User: The target is an ArsR family transcriptional regulator from the Rhizobium/Agrobacterium group: MSHENRLLILCILSEGEKTVGELEVLLQLQQAIVSQQLARLRMDNLVESRRSGRQIYYSITNPAVKELVSVLYQMYCSPAGEETTFDLRD

The starting antibody Fv is: VH: EVQLLESGGGLVQPGGSLRLSCAASGFTFSKYIMSWVRQAPGKGLEWVSAILGKIGMPYYADSVKGRFTISRDNSKNTLYLQMNSLRDEDTAVYYCAKALGSSSTFVFSDWGQGTLVTVSS VL: DIQMTQSPSSLSASVGDRVTITCQASQDIRDRLNWYQQRPGKAPKLLIFEADELETGVPSRFSGSGSGTDFTFTISSLQPEDIATYYCQQSSSLPITFGQGTKLEIK

Where do they meet?

Model: Heavy-chain CDR2 sits against the target's L8, C11, I12, E15 and Y73, while heavy CDR3 and light CDR3 cover V25, L26 and their neighbours. H: and L: mark antibody residues, numbered sequentially along each chain; target residues have no prefix. Every structure and outcome here is computed, and none comes from an assay. Each step is compared with the template, the best design so far.

User: The first step is H:G53S, H:I55L and H:T105V. H:G53 and H:I55 hydrogen-bond to E15 through their backbones, H:I55 lies against C11, I12, Y73 and C77, and H:T105 touches L26. Is this variant a poorer binder?

Model: No, it is predicted to be equivalent, so the template stays. The serine adds a bond to E15, the leucine trades C77 for E15, and the valine also reaches K18 and E22. These conservative swaps probably preserve the fit.

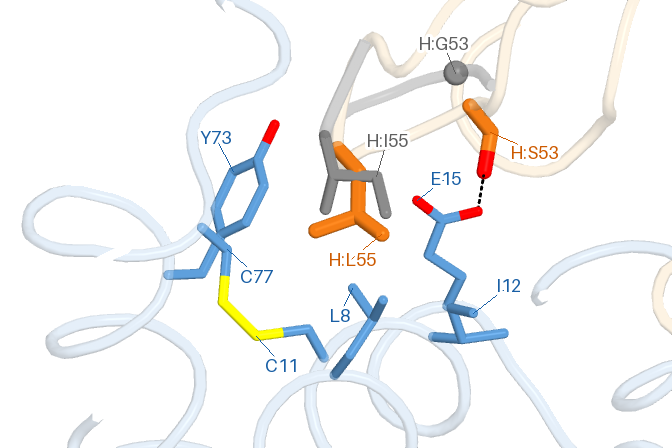
H:I55L and H:G53S near I12, E15 and Y73, with old side chains gray, new ones orange and target residues blue. In every panel, a dashed line is a polar contact in that particular model; the text goes by what most predictions agree on, which may be fewer bonds.

User: Would it bind better or worse with H:T105V, again at L26, paired with H:K31S, where the lysine has no stable contact?

Model: Better, by prediction, and both enter the template. H:S31 makes no lasting contact either. H:V105 rests on K18 and E22, whose carbon stems may suit a nonpolar neighbour, though neither change is tested alone.

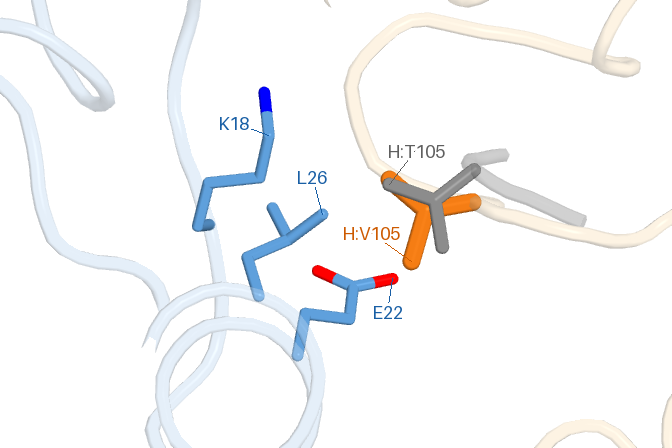
H:T105V with K18, E22 and L26.

User: H:G53 bonds to E15, H:S104's backbone bonds to E22, and L:S92 grazes V25. Would H:G53H, H:S104A and L:S92L compromise the hold?

Model: Yes, severely in the prediction, with no reliable binding arrangement. Histidine may crowd the backbone's approach to E15.

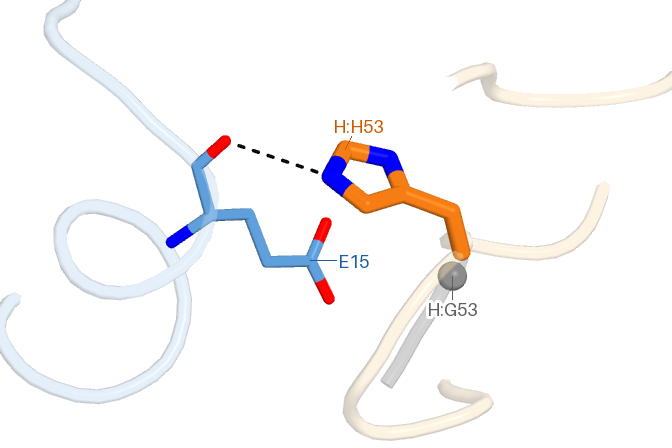
H:G53H beside E15.

User: Is the H:M57R, H:V107T, L:S91V variant a poorer binder? H:M57 rests on L8, H:V107 has no regular partner, and L:S91 brushes V25.

Model: No, it is a better predicted binder and becomes the template. H:R57 only skims L8 and L26, and the other two positions gain nothing. Elsewhere, H:L52 and H:V105 settle onto L26 and L:R30 bonds to Q31, suggesting an indirect benefit.

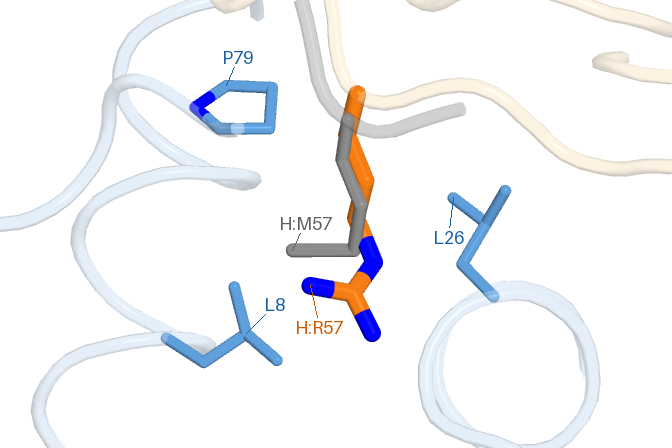
H:M57R with L8, L26 and P79.

User: H:I33 leans on L26, H:G56 grazes P79, and L:V91 grazes V25. Better or worse after H:I33A, H:G56K and L:V91D?

Model: Neither; predicted binding is similar and the template stays. H:A33 and H:L52 leave L26, the lysine skims E15, P79 and E82, and the aspartate still brushes V25. These positions seem peripheral.

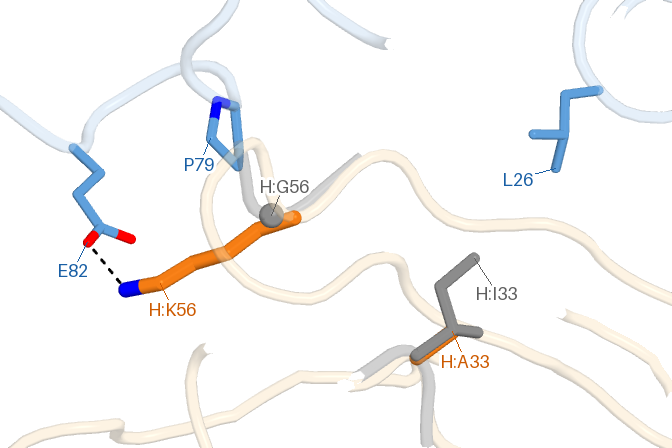
H:G56K and H:I33A with L26, P79 and E82.

User: L:R32 rests on G21, and L:L94 on V25 and Q28. Would L:R32K with L:L94N weaken the hold?

Model: Yes, the predicted loss is large, and no dependable complex emerges. Asparagine probably covers nonpolar V25 poorly, and lysine lacks arginine's flat end for lying on G21.

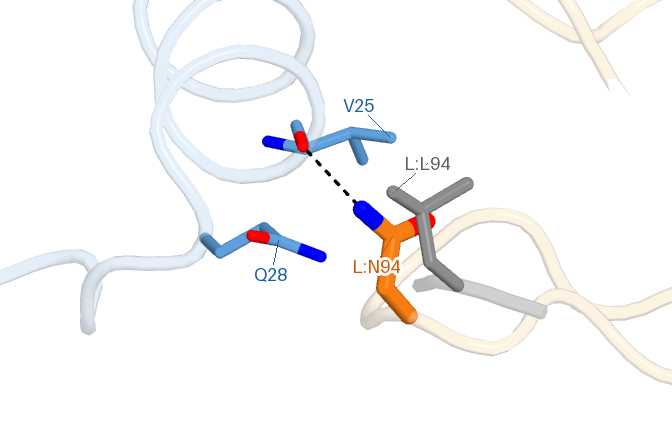
L:L94N with V25 and Q28.

User: Is the H:S103A, L:L94D, L:I96Y variant poorer? H:S103 meets E17 and Y57, L:L94 covers V25 and Q28, and L:I96 just reaches V25.

Model: Yes, far poorer as modelled, with its placement uncertain. A charge beside V25 is a plausible cause, as are the lost hydroxyl and the added ring.

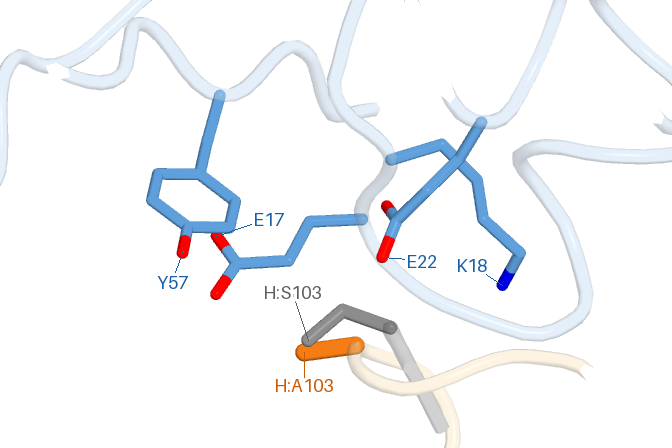
H:S103A with E17, K18, E22 and Y57.

User: H:I55 touches C11, E15, Y73 and C77, H:S102's backbone bonds to K18, and L:D52 forms a salt bridge with R54. Better or worse after H:I55E, H:S102R and L:D52R?

Model: Much worse, the prediction says, with no trustworthy pose. Each change may bring like charges together: glutamate by E15, and arginines by K18 and R54.

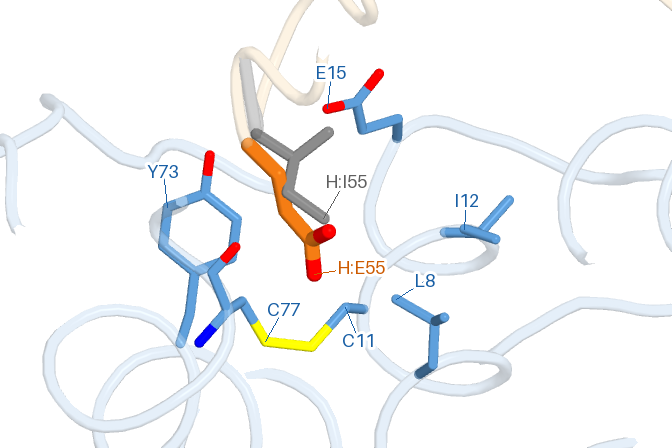
H:I55E laid onto the template's pose, near C11, I12, E15 and Y73.

User: Would H:G53V and L:R32I compromise the hold? The old residues contact E15 and G21, respectively.

Model: Yes, a large drop is predicted. H:V53 keeps the backbone bond, but L:I32 has no stable partner, and heavy CDR3 loses contacts with K18 and Y57. Either change might unsettle the neighbouring loops.

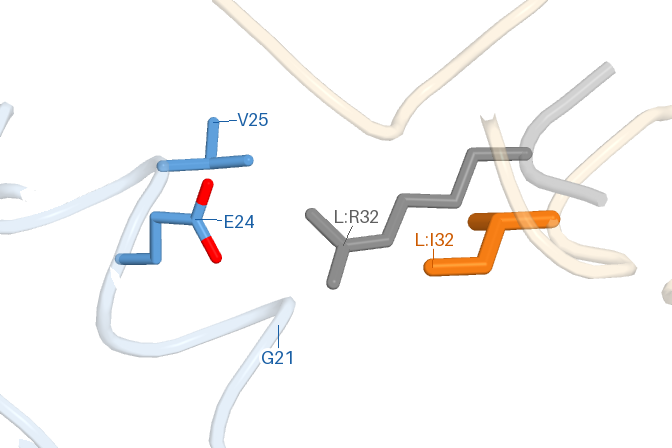
L:R32I with G21, E24 and V25.

User: Is L:V91I with L:L94D a poorer binder? L:V91 skims V25, while L:L94 lies on V25 and Q28.

Model: Yes, a far poorer one in the model. L:I91 still skims V25. L:D94 hydrogen-bonds to Q28 but gives up V25, and L:R32 leaves G21. Since L:91 tolerates even aspartate in an earlier step, the lost leucine is the likelier cause.

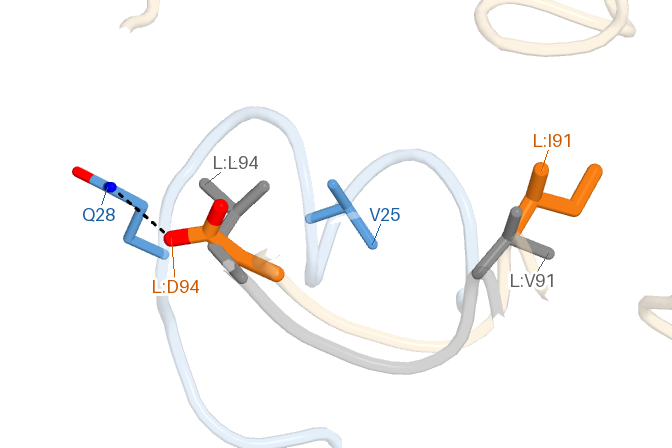
L:L94D and L:V91I with V25 and Q28.

User: H:L52 touches L26, H:R57 brushes L8 and L26, and L:R30 pairs with E24 and bonds to Q31. Better or worse after H:L52F, H:R57V and L:R30H?

Model: Worse, according to the prediction. The phenylalanine adds I12 and E15 and the valine grazes C77, but the histidine holds neither E24 nor Q31. Being shorter and mostly uncharged, it probably cannot replace arginine.

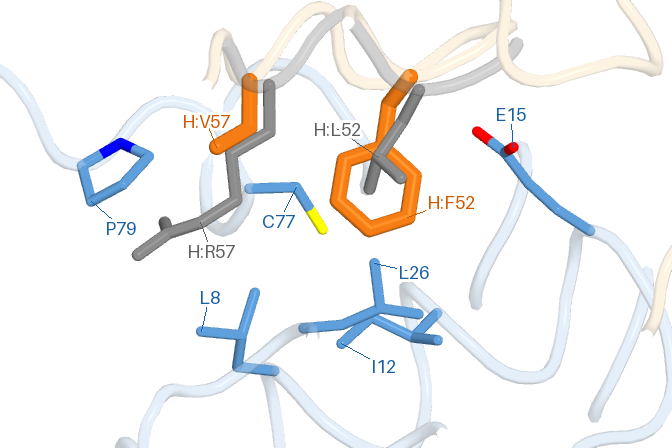
H:L52F and H:R57V near L8, I12, E15, L26 and C77.

User: H:Y59 rests on L26 and bonds to its backbone, H:S103 meets E17 and Y57, and H:S104 bonds to E22. Would H:Y59D, H:S103K and H:S104A loosen the hold?

Model: Yes, greatly, and the predicted placement is unreliable. Aspartate lacks tyrosine's reach and nonpolar ring, and lysine may be too long for the serine's space.

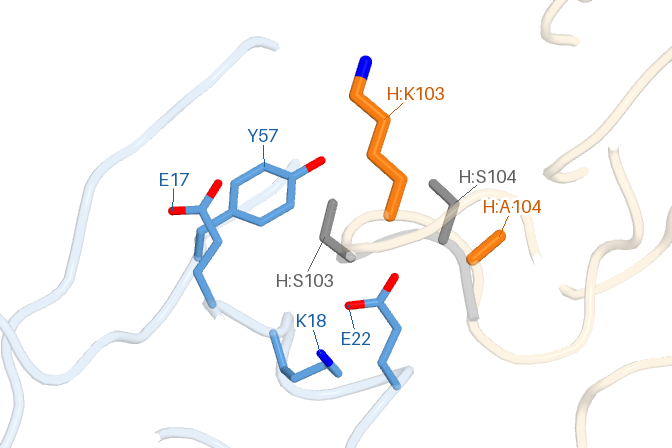
H:S103K and H:S104A with E17, K18, E22 and Y57.

User: Is H:Y59S, L:R30L, L:L94R poorer? The tyrosine holds L26, the arginine E24 and Q31, and the leucine V25 and Q28.

Model: Yes, far poorer by prediction, and the antibody shifts. H:S59 touches L26 and Q28, L:L30 moves to R54 and Q55, and L:R94 meets E24, V25 and Q28. These contacts apparently cannot make up for the lost tyrosine bond and L:R30's salt bridge.

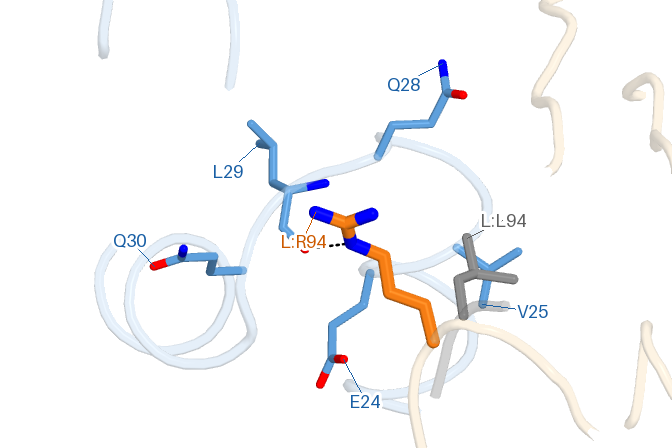
L:L94R with E24, V25 and Q28, the old binder laid onto the new pose.

User: H:I33 leans on L26 and H:P58 has no lasting contact. Better or worse after H:I33A and H:P58A?

Model: Better, as modelled, and both join the template. H:A33 leaves L26 and H:A58 merely brushes P79, but H:S102 gains G16 and a bond to E17's backbone, and H:S103 gains K18. The smaller residues may let the loops reseat, although H:S104 loses its bond to E22.

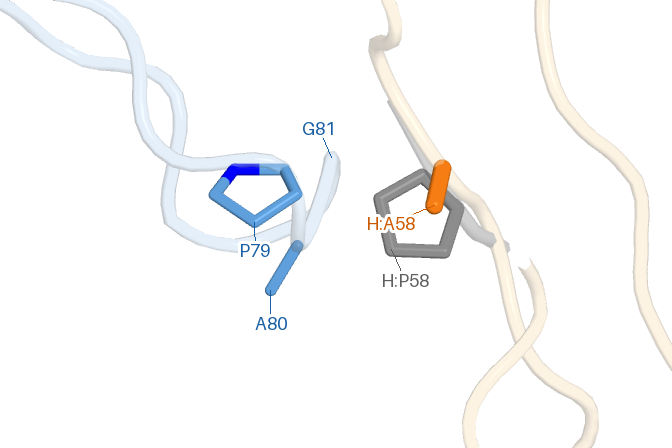
H:P58A with P79, A80 and G81.

User: H:I55 now contacts I12, E15 and Y73, and L:S92 grazes V25. Would H:I55L and L:S92F compromise the hold?

Model: Unlikely; the predicted hold is about the same, so the template stays. The leucine adds C11, C77 and a backbone bond to Y73, while the phenylalanine only grazes V25. Either aliphatic isomer seems to suit this nonpolar patch.

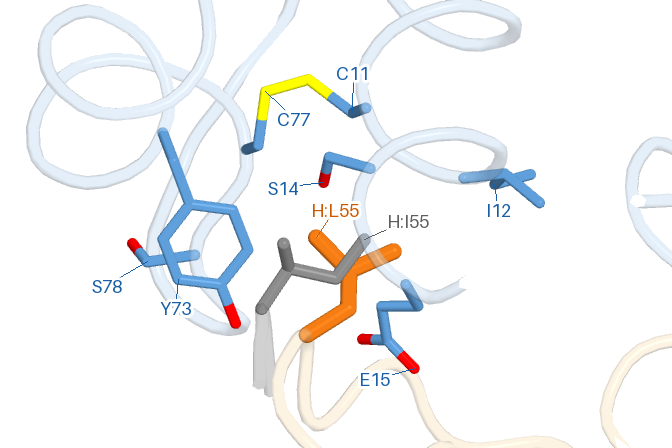
H:I55L with C11, I12, E15, Y73 and C77.

User: Is H:L52Y with L:E50W poorer? H:L52 lightly touches I12, E15 and L26, and L:E50's backbone bonds to R54.

Model: Yes, it is predicted to be poorer. The tyrosine bonds to K18 and I12's backbone, and the tryptophan adds Q55 and Y57. However, H:G53 and H:I55 lose their backbone bonds to E15, perhaps because the ring pushes their loop away.

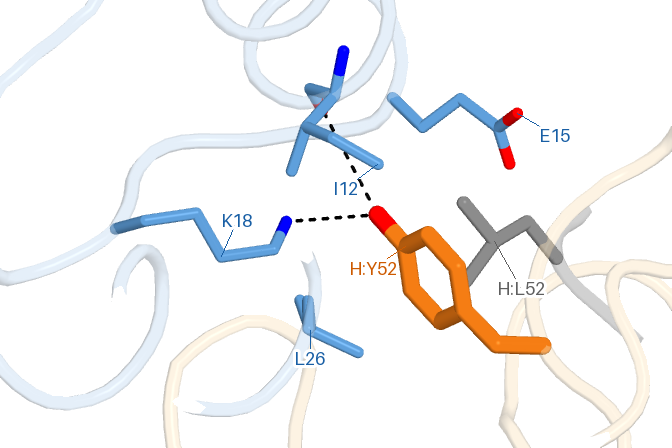
H:L52Y with I12, E15, K18 and L26.

User: H:L52 has those same light contacts, and H:K54's backbone bonds to E15. Better or worse after H:L52R and H:K54Y?

Model: Much worse in the prediction, with no credible arrangement. Arginine may be repelled by K18, and either change could distort the loop around E15.

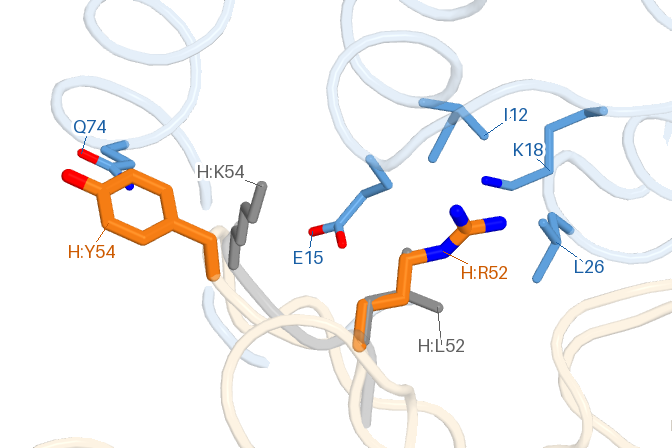
H:K54Y and H:L52R laid onto the template's pose, near I12, E15, K18 and L26.

User: H:I55 holds I12, E15 and Y73, H:A58 skims P79, and L:R30 holds E24 and Q31. Would H:I55G, H:A58W and L:R30Y compromise binding?

Model: Yes, the computed loss is large. The tryptophan lies on P79, but the glycine only brushes E15, the tyrosine only brushes Q31, and H:S103 loses K18 and T19. Removing a nonpolar anchor and a salt bridge together probably explains it.

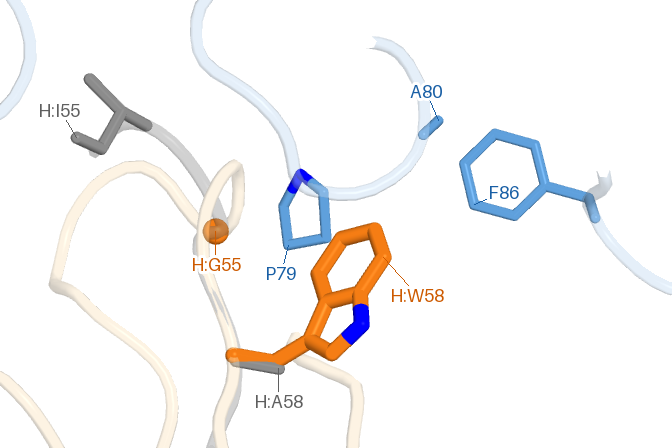
H:I55G and H:A58W with P79, A80 and F86, the old binder laid onto the new pose.

User: Which design comes out best?

Model: The one carrying H:K31S, H:I33A, H:M57R, H:P58A, H:T105V, H:V107T and L:S91V. It is predicted to bind far better than the start, with a confidently modelled interface: VH: EVQLLESGGGLVQPGGSLRLSCAASGFTFSSYAMSWVRQAPGKGLEWVSAILGKIGRAYYADSVKGRFTISRDNSKNTLYLQMNSLRDEDTAVYYCAKALGSSSVFTFSDWGQGTLVTVSS VL: DIQMTQSPSSLSASVGDRVTITCQASQDIRDRLNWYQQRPGKAPKLLIFEADELETGVPSRFSGSGSGTDFTFTISSLQPEDIATYYCQQVSSLPITFGQGTKLEIK

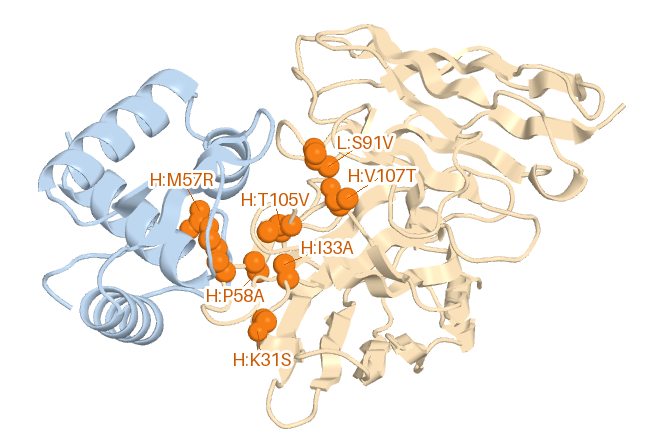
The final complex, target pale blue and binder pale orange, with side chains that differ from the start as orange spheres.

User: What does this target want from a binder?

Model: The predictions favor backbone bonds from H:53 to H:55 onto E15, with glycine or serine at H:53 and isoleucine or leucine at H:55 against I12 and Y73. They favor nonpolar cover for V25 and L26 from H:Y59, H:V105, H:F106 and L:L94, and small serines at H:102 and H:103 along G16 to T19. Light-chain charges should complement the target: L:R30 with E24, L:R32 with E22, and L:D31 and L:D52 with R54.

Because changes come in groups, individual effects remain inferences. Still, the predictions argue against bulky residues at H:52 and H:53, polar ones at L:94, glycine or glutamate at H:55, and replacing H:Y59 or either light-chain arginine. New contacts seldom appear to repay the loss of these anchors.